Client: The target is the PaaX-like transcriptional repressor's central Cas2-like domain-containing protein from the Parcubacteria group.

Target sequence: MNKRSSQPLTKVILALIRDLGESVVDFGKLWSAIASRYGSAYGRGGRGYVAELKKIHNQAELRRKLSELQRRKYIDIHRVGNKFSLELTEKGRSYNQARTWRESLPHRKGWFTVVVFDIPEQMSVERRLWRKMLKVGGFKKLQQSVWVSQLNSYDVVANFIRSAKVGKWVNVYQATDFLISPK

Starting binder: DLEEEFYKKLEEAVEKALEELADGGHSEEDKEQVVESAKERLQELYSDFIEKAKERGEESDVDIEDAESMINFLKFILEFLLLVEQEDNQ

Folding the sequences together gives this model.
Amino acid sequence: MNKRSSQPLTKVILALIRDLGESVVDFGKLWSAIASRYGSAYGRGGRGYVAELKKIHNQAELRRKLSELQRRKYIDIHRVGNKFSLELTEKGRSYNQARTWRESLPHRKGWFTVVVFDIPEQMSVERRLWRKMLKVGGFKKLQQSVWVSQLNSYDVVANFIRSAKVGKWVNVYQATDFLISPK
Amino acid sequence: DLEEEFYKKLEEAVEKALEELADGGHSEEDKEQVVESAKERLQELYSDFIEKAKERGEESDVDIEDAESMINFLKFILEFLLLVEQEDNQ
Repeated sequence: MNKRSSQPLTKVILALIRDLGESVVDFGKLWSAIASRYGSAYGRGGRGYVAELKKIHNQAELRRKLSELQRRKYIDIHRVGNKFSLELTEKGRSYNQARTWRESLPHRKGWFTVVVFDIPEQMSVERRLWRKMLKVGGFKKLQQSVWVSQLNSYDVVANFIRSAKVGKWVNVYQATDFLISPK
Repeated sequence: DLEEEFYKKLEEAVEKALEELADGGHSEEDKEQVVESAKERLQELYSDFIEKAKERGEESDVDIEDAESMINFLKFILEFLLLVEQEDNQ
């Protein structure tokens, strides 16, 4: 039961650190930013997010959570006088990319994000798992290798393609004016 | 041939990781370690593939860039699938 409490809070903190960039902060500023972000998260997480909010009441609890994330190699913490600088590791950046995959907002009416791919035949595991990822991201199949979404996920997919260096096999488009409207 | 063996080993490593992730006895931190260990294994397979190609004088016969792309693709996909599983269990 209580083992699951770290995932919603982990998501919020790692997203916040991405947004902070290279800023130097104190715990008070960091706590305020987290509290603000939890307010916007109620609709996404339901009871899990509420339970996580109730577990952090003070700076000591926040310090413990940050130390946990450092131990699990999601972040690096650098002390700067009475303040600190937080950095995402490669693992932390990868985690954030994974989370953004499901958080895209709807595209404007009549516009779609389209993913096309031509993954080599011998890469059957990659092709199977890629299709599963597309489903998770709200994409629907038009053809075996042409998938579309009403979500405005172009930048999210583009970032994945660049990070994984798979542009030779996978591409993404913003598209409108389909002759046969996607369902 | 060398590429076929490489692809087969990649598939085996991924399937093993997926089987371990499906084991209901793992904590979330244990599942994170399964994914990290799988990513390390994939990197080892890539390095081994490159080294064997050099030893056999077959560097021009294999696509090193494609092999690197395959490894990166799988590493990112495994991380994403872990995330999906964790959210689905909430």

Consultant: None of these binders has been made or tested, so every structure and binding effect is a prediction.

Client: In the computational model, do the binder substitutions Glu65Ala + Leu81Lys + Gln90Glu tighten or loosen the complex?

Consultant: They loosen it greatly. Leu81, on the binder's third helix, rests against target Lys132, and lysine loses that contact, perhaps through charge repulsion. Glu65 and Gln90 only graze the target, so Leu81Lys is the likeliest cause. The starting binder remains the working design.

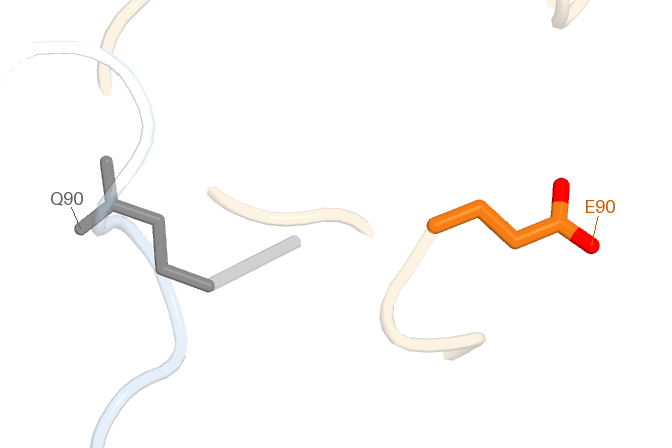
Gln90Glu, with the old binder overlaid on the new pose and no target residue near enough to draw; close-ups show old side chains gray, new ones orange and target residues blue. These views use one predicted model apiece and draw its polar contacts as dashes; some don't hold up in repeat predictions, and the text doesn't count them.

Client: Is the effect of Glu29Asp + Asn72Leu + Leu74Trp + Phe76Leu on affinity positive, negative or null?

Consultant: Strongly negative, by prediction, and the mutant has no reliable binding arrangement. Originally, second-helix Glu29 pairs with target Arg71, while third-helix Asn72, Leu74 and Phe76 meet target Ala164, Glu126 and Phe160, respectively. Tryptophan may be too bulky, but no single substitution can be blamed.

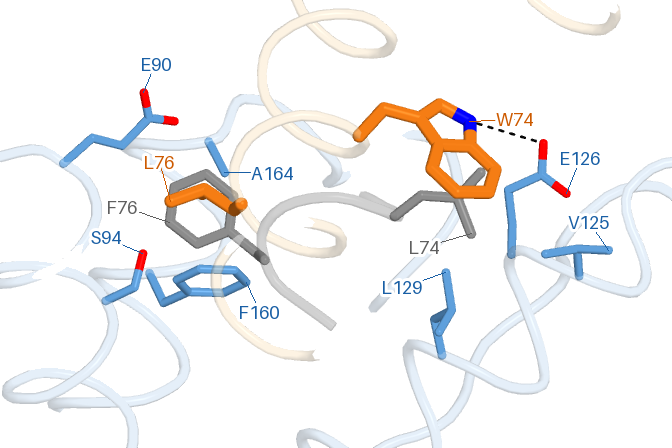
Phe76Leu and Leu74Trp, with target Val125, Glu126, Leu129, Phe160 and Ala164.

Client: Can you tell me whether Glu28His + Glu36Tyr + Leu74Ala + Glu87Ala damages the interface?

Consultant: Yes, predicted binding suffers badly. Ala87 gives up salt bridges to target Arg99 and Arg102, Tyr36 leaves target Lys91, and little Ala74 hardly reaches target Glu126. His28 hydrogen-bonds to target Arg72 instead of Gln7. Removing three acids probably suits this basic surface poorly.

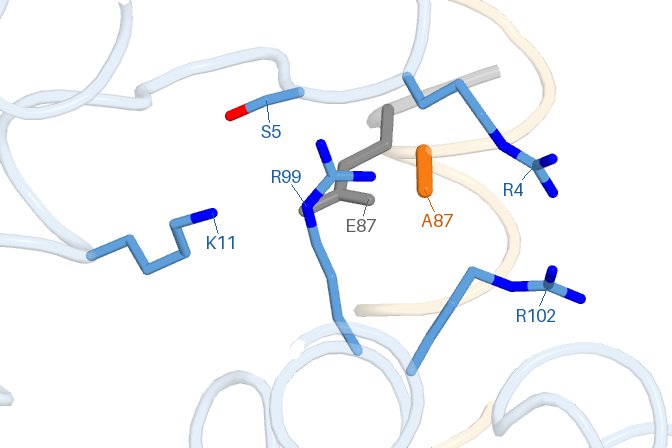
Glu87Ala, with target Lys11, Arg99 and Arg102.

Client: Tell me whether Glu32Gln + Asp66Phe + Leu74Phe + Glu87Asp affects binding.

Consultant: It seems to: modelled binding weakens sharply. Gln32 loses the salt bridge to target Arg72, and Phe66 the one to target Lys168, while Asp87 keeps both arginine partners. The two phenylalanines reach additional target residues, but that apparently cannot replace the charge pairs.

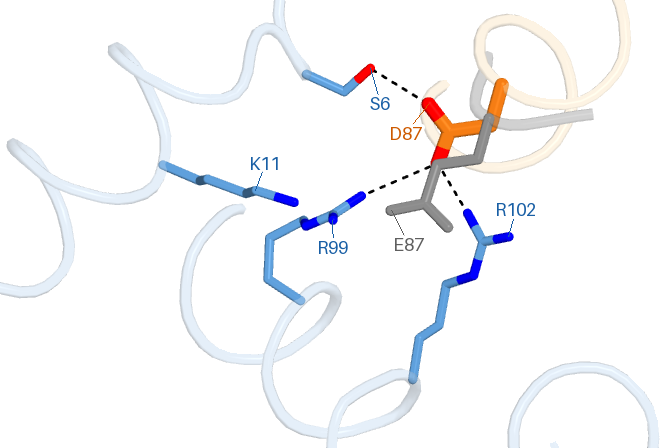
Glu87Asp, with target Arg99 and Arg102.

Client: After Glu32Asp + Ser69Thr + Glu87Asp, does the binder bind more or less avidly?

Consultant: More avidly, the model suggests. Asp32 keeps its charge and pairs with both Arg72 and Lys91 on the target. On the third helix, Ser69 hydrogen-bonds to the target backbone at Lys165; threonine bonds to Lys168 instead and adds packing against Val166, plausibly through its methyl group. Asp87 trades its salt bridges for a hydrogen bond to target Tyr95. The three share the credit, and this becomes the working design.

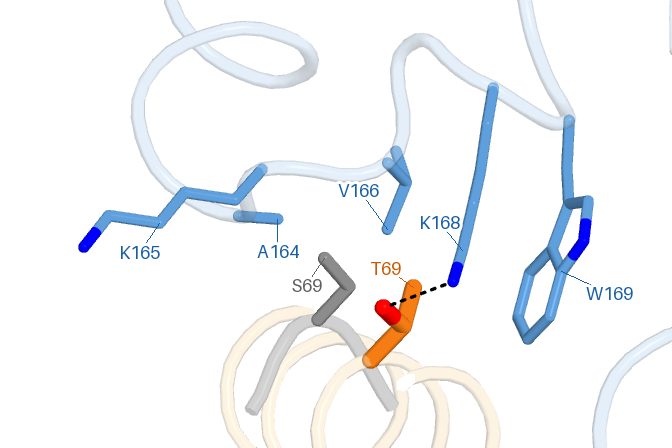
Ser69Thr, with target Lys165, Val166, Lys168 and Trp169.

Client: What's the binding verdict on Leu10Arg + Asp66Glu + Phe80Tyr + Gln90Glu?

Consultant: Indifferent: no real change is predicted. Arg10, on the first helix, gains a salt bridge to target Glu126, while Glu66 loses the one to target Lys168, so they may cancel. Tyr80 keeps an aromatic ring against target Ala98, Trp101 and Met133. The working design stands.

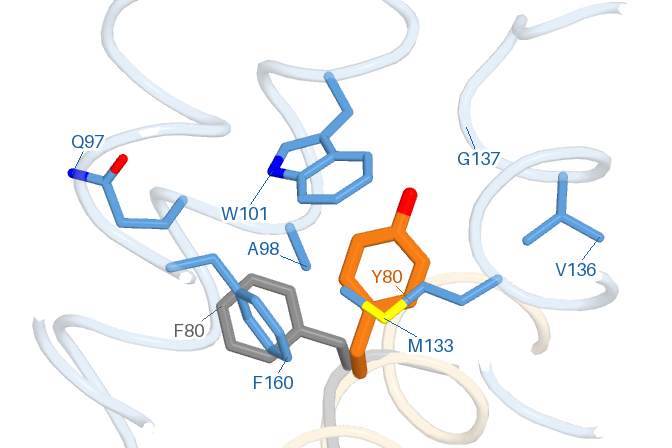
Phe80Tyr, with target Ala98, Trp101, Met133 and Val136.

Client: Does Gly25Tyr + Glu28Asn + Phe73Arg + Leu81Phe tighten or loosen the modelled complex?

Consultant: It loosens it considerably, and the binder shifts. Phe73 sits among target Ile119, Trp130, Phe160 and Val166. Arginine pairs with target Glu126 but abandons much of that hydrophobic pocket, probably a poor trade. Asn28 also drops a salt bridge to target Arg72.

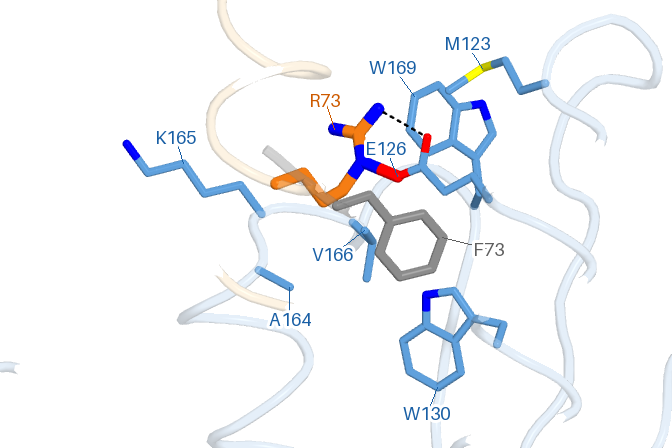
Phe73Arg, with target Glu126, Trp130, Val166 and Trp169.

Client: Is the effect of Gly25Ser + Val62Ile + Glu65Asp positive, negative or null?

Consultant: Null, as computed. Binder positions 25 and 62 lie in loops with no lasting hold on the target, before or after. Asp65 adds a backbone hydrogen bond with target Lys168, to no evident benefit, and nothing is carried forward.

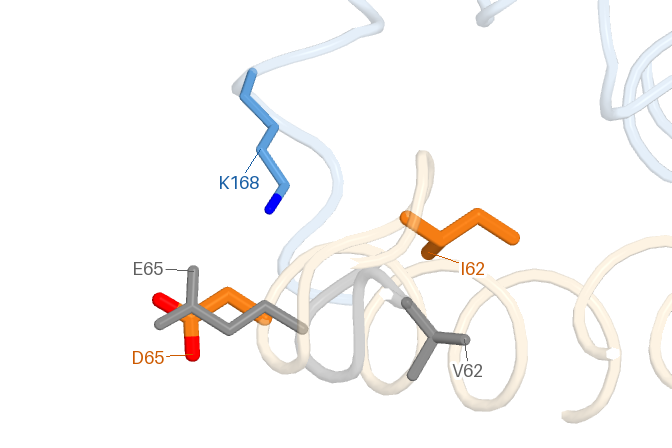
Glu65Asp and Val62Ile, with target Lys168.

Client: Does Glu36Asp + Phe76His + Gln86Met damage the interface?

Consultant: No, binding is expected to hold about level. Histidine preserves the ring's packing against target Phe160, Ser163 and Ala164, and adds a hydrogen bond to the Ser163 backbone. Met86 reaches target Tyr74, and Asp36 stays clear of the target. The working design is unchanged.

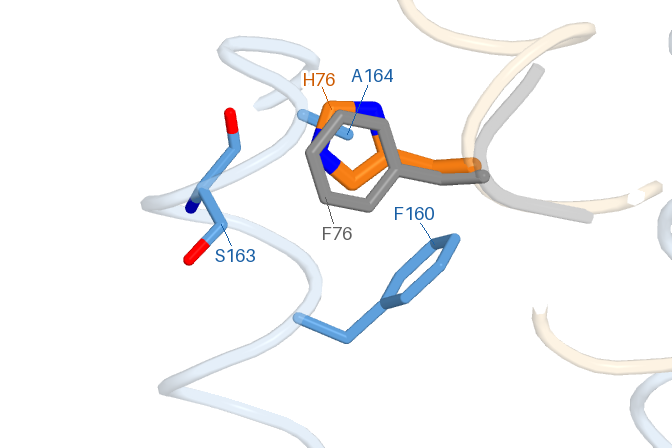
Phe76His, with target Phe160, Ser163 and Ala164.

Client: Tell me whether Glu15Phe + Glu28Lys + Leu74Met + Glu79Asn affects binding.

Consultant: It seems to: predicted binding is far weaker, and the binder moves. First-helix Glu15 loses its salt bridge to target Arg128, and Glu28 its bridge to target Arg72, where lysine would face a like charge. Met74 still touches target Glu126, so the lost acids may matter more.

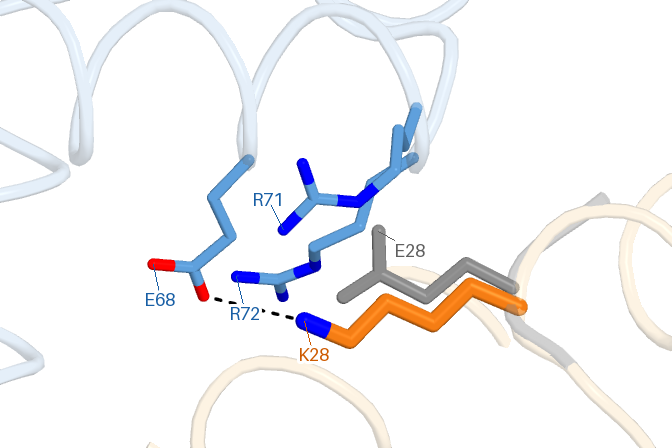
Glu28Lys, with the old binder overlaid on the new pose, and target Glu68, Arg71 and Arg72.

Client: After Tyr7Leu + Phe76His + Ile77Gln + Leu83Val, is binding more or less avid?

Consultant: More avid, by prediction. Gln77 keeps isoleucine's contacts with target Leu129 and Met133, loses Trp130, and hydrogen-bonds to the target's Glu126 backbone. His76 again bonds to the target's Ser163 backbone. Val83 lies against target Tyr95, Ala98 and Arg99, leaving Tyr74 and Ser94, while Leu7 still meets target Gln122. Binder Glu36 and Glu79 now pair with target Lys91. Phe76His brought no gain in its earlier combination, so the other substitutions probably contribute. All four enter the working design.

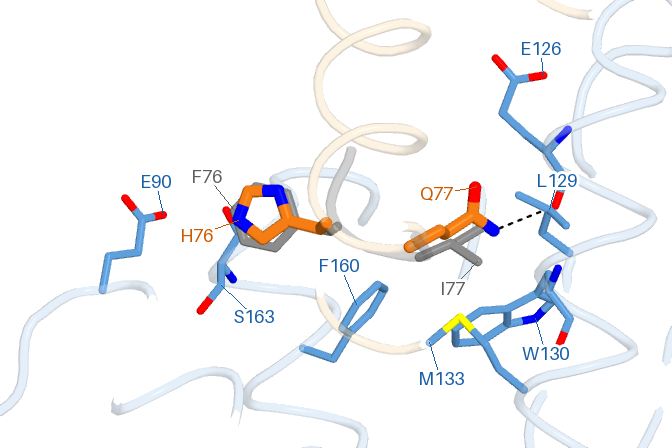
Ile77Gln and Phe76His, with target Glu126, Leu129, Met133, Phe160 and Ser163.

Client: What's the verdict on Leu18Lys + Glu36Lys + Asp87Asn?

Consultant: Unfavorable: weaker computed binding. Lys18 puts a positive charge beside target Arg128, and Lys36 gives up the pairing with target Lys91. Asn87 finds hydrogen bonds to target Gln7 and Tyr74 but loses the salt bridge Asp87 makes with Arg99 in the working design. Each makes the binder more positive, which likely clashes with these basic residues.

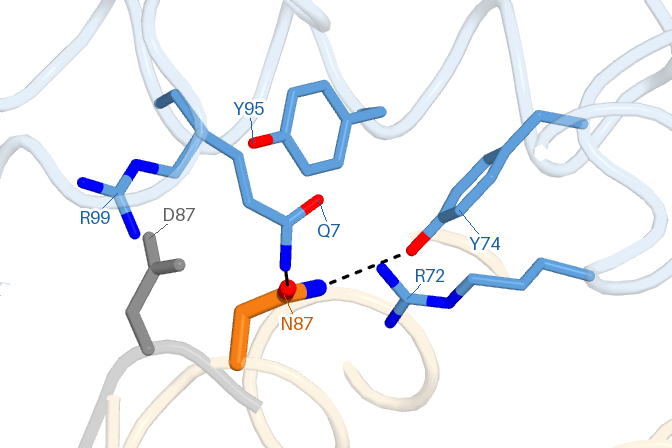
Asp87Asn, with target Gln7, Tyr74, Tyr95 and Arg99.

Client: In the model, does Glu3Leu + Ser37Asp + Phe80Asp + Gln90Asn tighten or loosen the complex?

Consultant: It loosens it greatly, and the binder repositions. Asp80 hydrogen-bonds to the target backbone at Gln97 and Ala98 but loses the ring's contacts with Trp101 and Val136. A small charged group is probably a poor fit for that greasy patch. Asn90 also lets go of target Ser6 and Gln7.

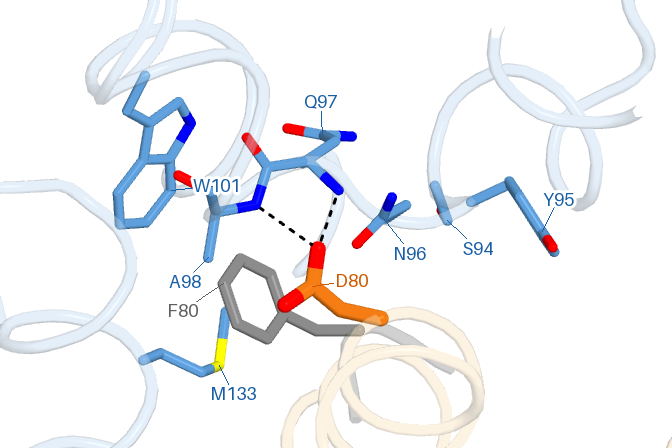
Phe80Asp, with target Gln97, Ala98, Trp101 and Met133.

Client: Is the effect of Glu15Pro + Asp32Asn + Met70Leu + Phe80Leu positive, negative or null?

Consultant: Heavily negative in the prediction, with no trustworthy complex to inspect. Proline may disrupt the first helix, and it removes the partner of target Arg128. Asn32 lacks the charge that engaged target Arg72 and Lys91. The leucines replace the methionine against target Met123 and the ring against target Trp101. Any of these could contribute.

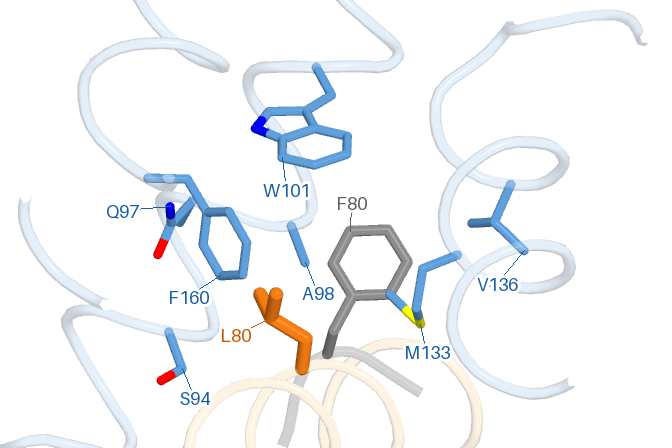
Phe80Leu, with target Ala98, Trp101, Met133 and Val136.

Client: Would Leu7Ile + Glu28Ala + Glu65Ile damage the interface?

Consultant: No, modelled binding holds, though the working design stays. Ile7 still meets target Gln122, and position 65 remains marginal. Ala28 surrenders a hydrogen bond to target Gln7 and a salt bridge to Arg72 at no apparent cost. That suggests the earlier losses involving Glu28 owed more to the replacements or accompanying substitutions.

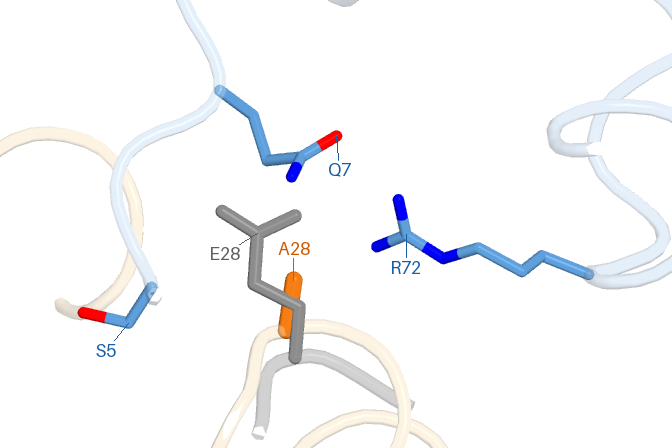
Glu28Ala, with target Ser5, Gln7 and Arg72.

Client: Tell me whether Glu29Arg + Phe73Asn + Phe80His + Val83Ala affects binding.

Consultant: It seems to: predicted binding falls steeply, and no dependable placement emerges. Both large hydrophobic rings become smaller and polar, and alanine shortens the side chain facing target Tyr95. Arg29 reverses the charge that paired with target Arg71. Their separate costs cannot be told apart.

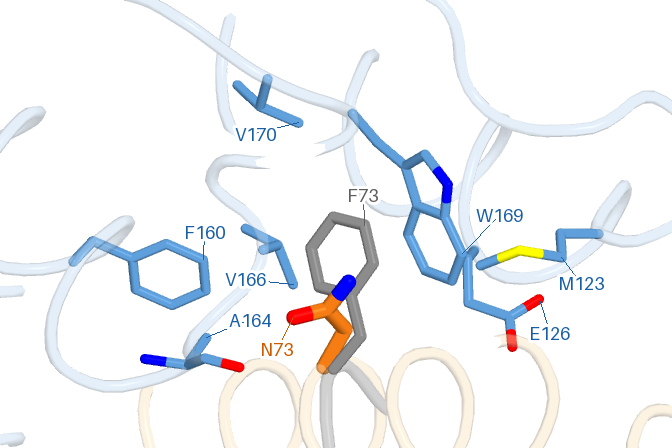
Phe73Asn, overlaid on the working design's pose, with target Glu126, Phe160, Val166 and Trp169.

Client: After Gln77His + Leu81Ser + Asp87Pro, does the binder bind more or less avidly?

Consultant: Less avidly, the model indicates. His77 retains target Leu129 but loses Met133 and the hydrogen bond to the Glu126 backbone. Serine appears too short to replace leucine against target Leu129 and Lys132. Pro87 touches target Val136 but forfeits the Arg99 salt bridge.

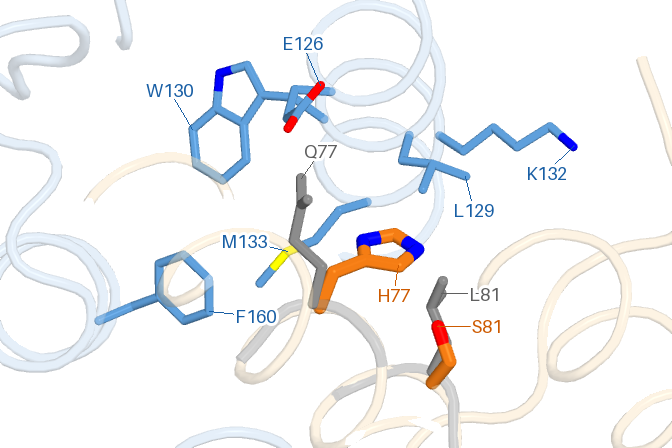
Gln77His and Leu81Ser, with target Glu126, Leu129, Lys132 and Met133.

Client: What's the binding verdict on Asp66Gly + Glu79Tyr + Gln90Glu?

Consultant: Unfavorable: weaker binding is predicted. Gly66 loses the salt bridge to target Lys168 and most contact with Trp169, and may destabilize its helix. Tyr79 lies along target Lys91, Ser94 and Tyr95 but gives up the charge pair with Lys91. Glu90 leaves target Ser6 and Gln7, though an earlier mutant carried it without net loss.

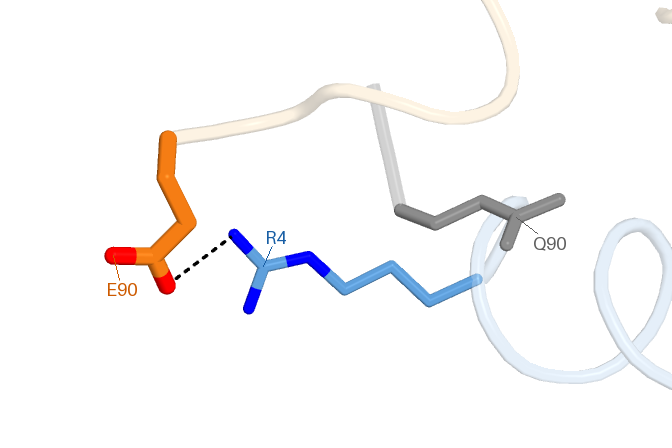
Gln90Glu, with the old binder overlaid on the new pose, and target Arg4.

Client: Which design is best overall?

Consultant: The working design, carrying Tyr7Leu + Glu32Asp + Ser69Thr + Phe76His + Ile77Gln + Leu83Val + Glu87Asp. It is predicted to bind far better than the starting binder, with a confidently modelled interface.

Its sequence: DLEEEFLKKLEEAVEKALEELADGGHSEEDKDQVVESAKERLQELYSDFIEKAKERGEESDVDIEDAETMINFLKHQLEFLLVVEQDDNQ

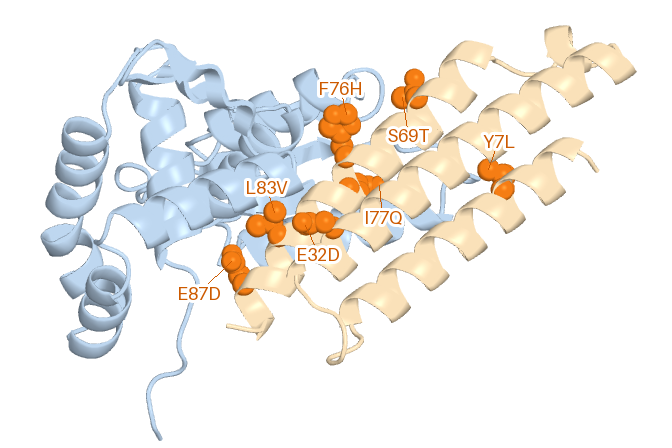
The whole final complex, with the target pale blue, the binder pale orange and side chains that differ from the start as orange spheres.

Client: What does this target want from a binder?

Consultant: The predictions favor a hydrophobic face on the third helix, bordered by acids, though every inference comes from grouped substitutions. Binder Phe73 fills the pocket around target Trp130 and Phe160, and position 80 suits phenylalanine or tyrosine against target Trp101 and Met133. Leucine looks safest at 74 and 81, since every mutant replacing either fares worse. Binder Thr69, His76 and Gln77 combine packing with hydrogen bonds, and Val83 suits the surface near target Ala98.

Around that core, the predictions favor binder Glu15 facing target Arg128, Glu29 facing Arg71, Asp32 facing Arg72 and Lys91, Glu36 and Glu79 facing Lys91, Asp66 facing Lys168, and Asp87 facing Arg99. Binder positions 7, 25, 62 and 65 appear more forgiving, and 28 accepts alanine. Avoid small or charged residues at 73 and 80, positive charges beside the target's lysines and arginines, stripping several acids at once, and proline or glycine in the contacting helices.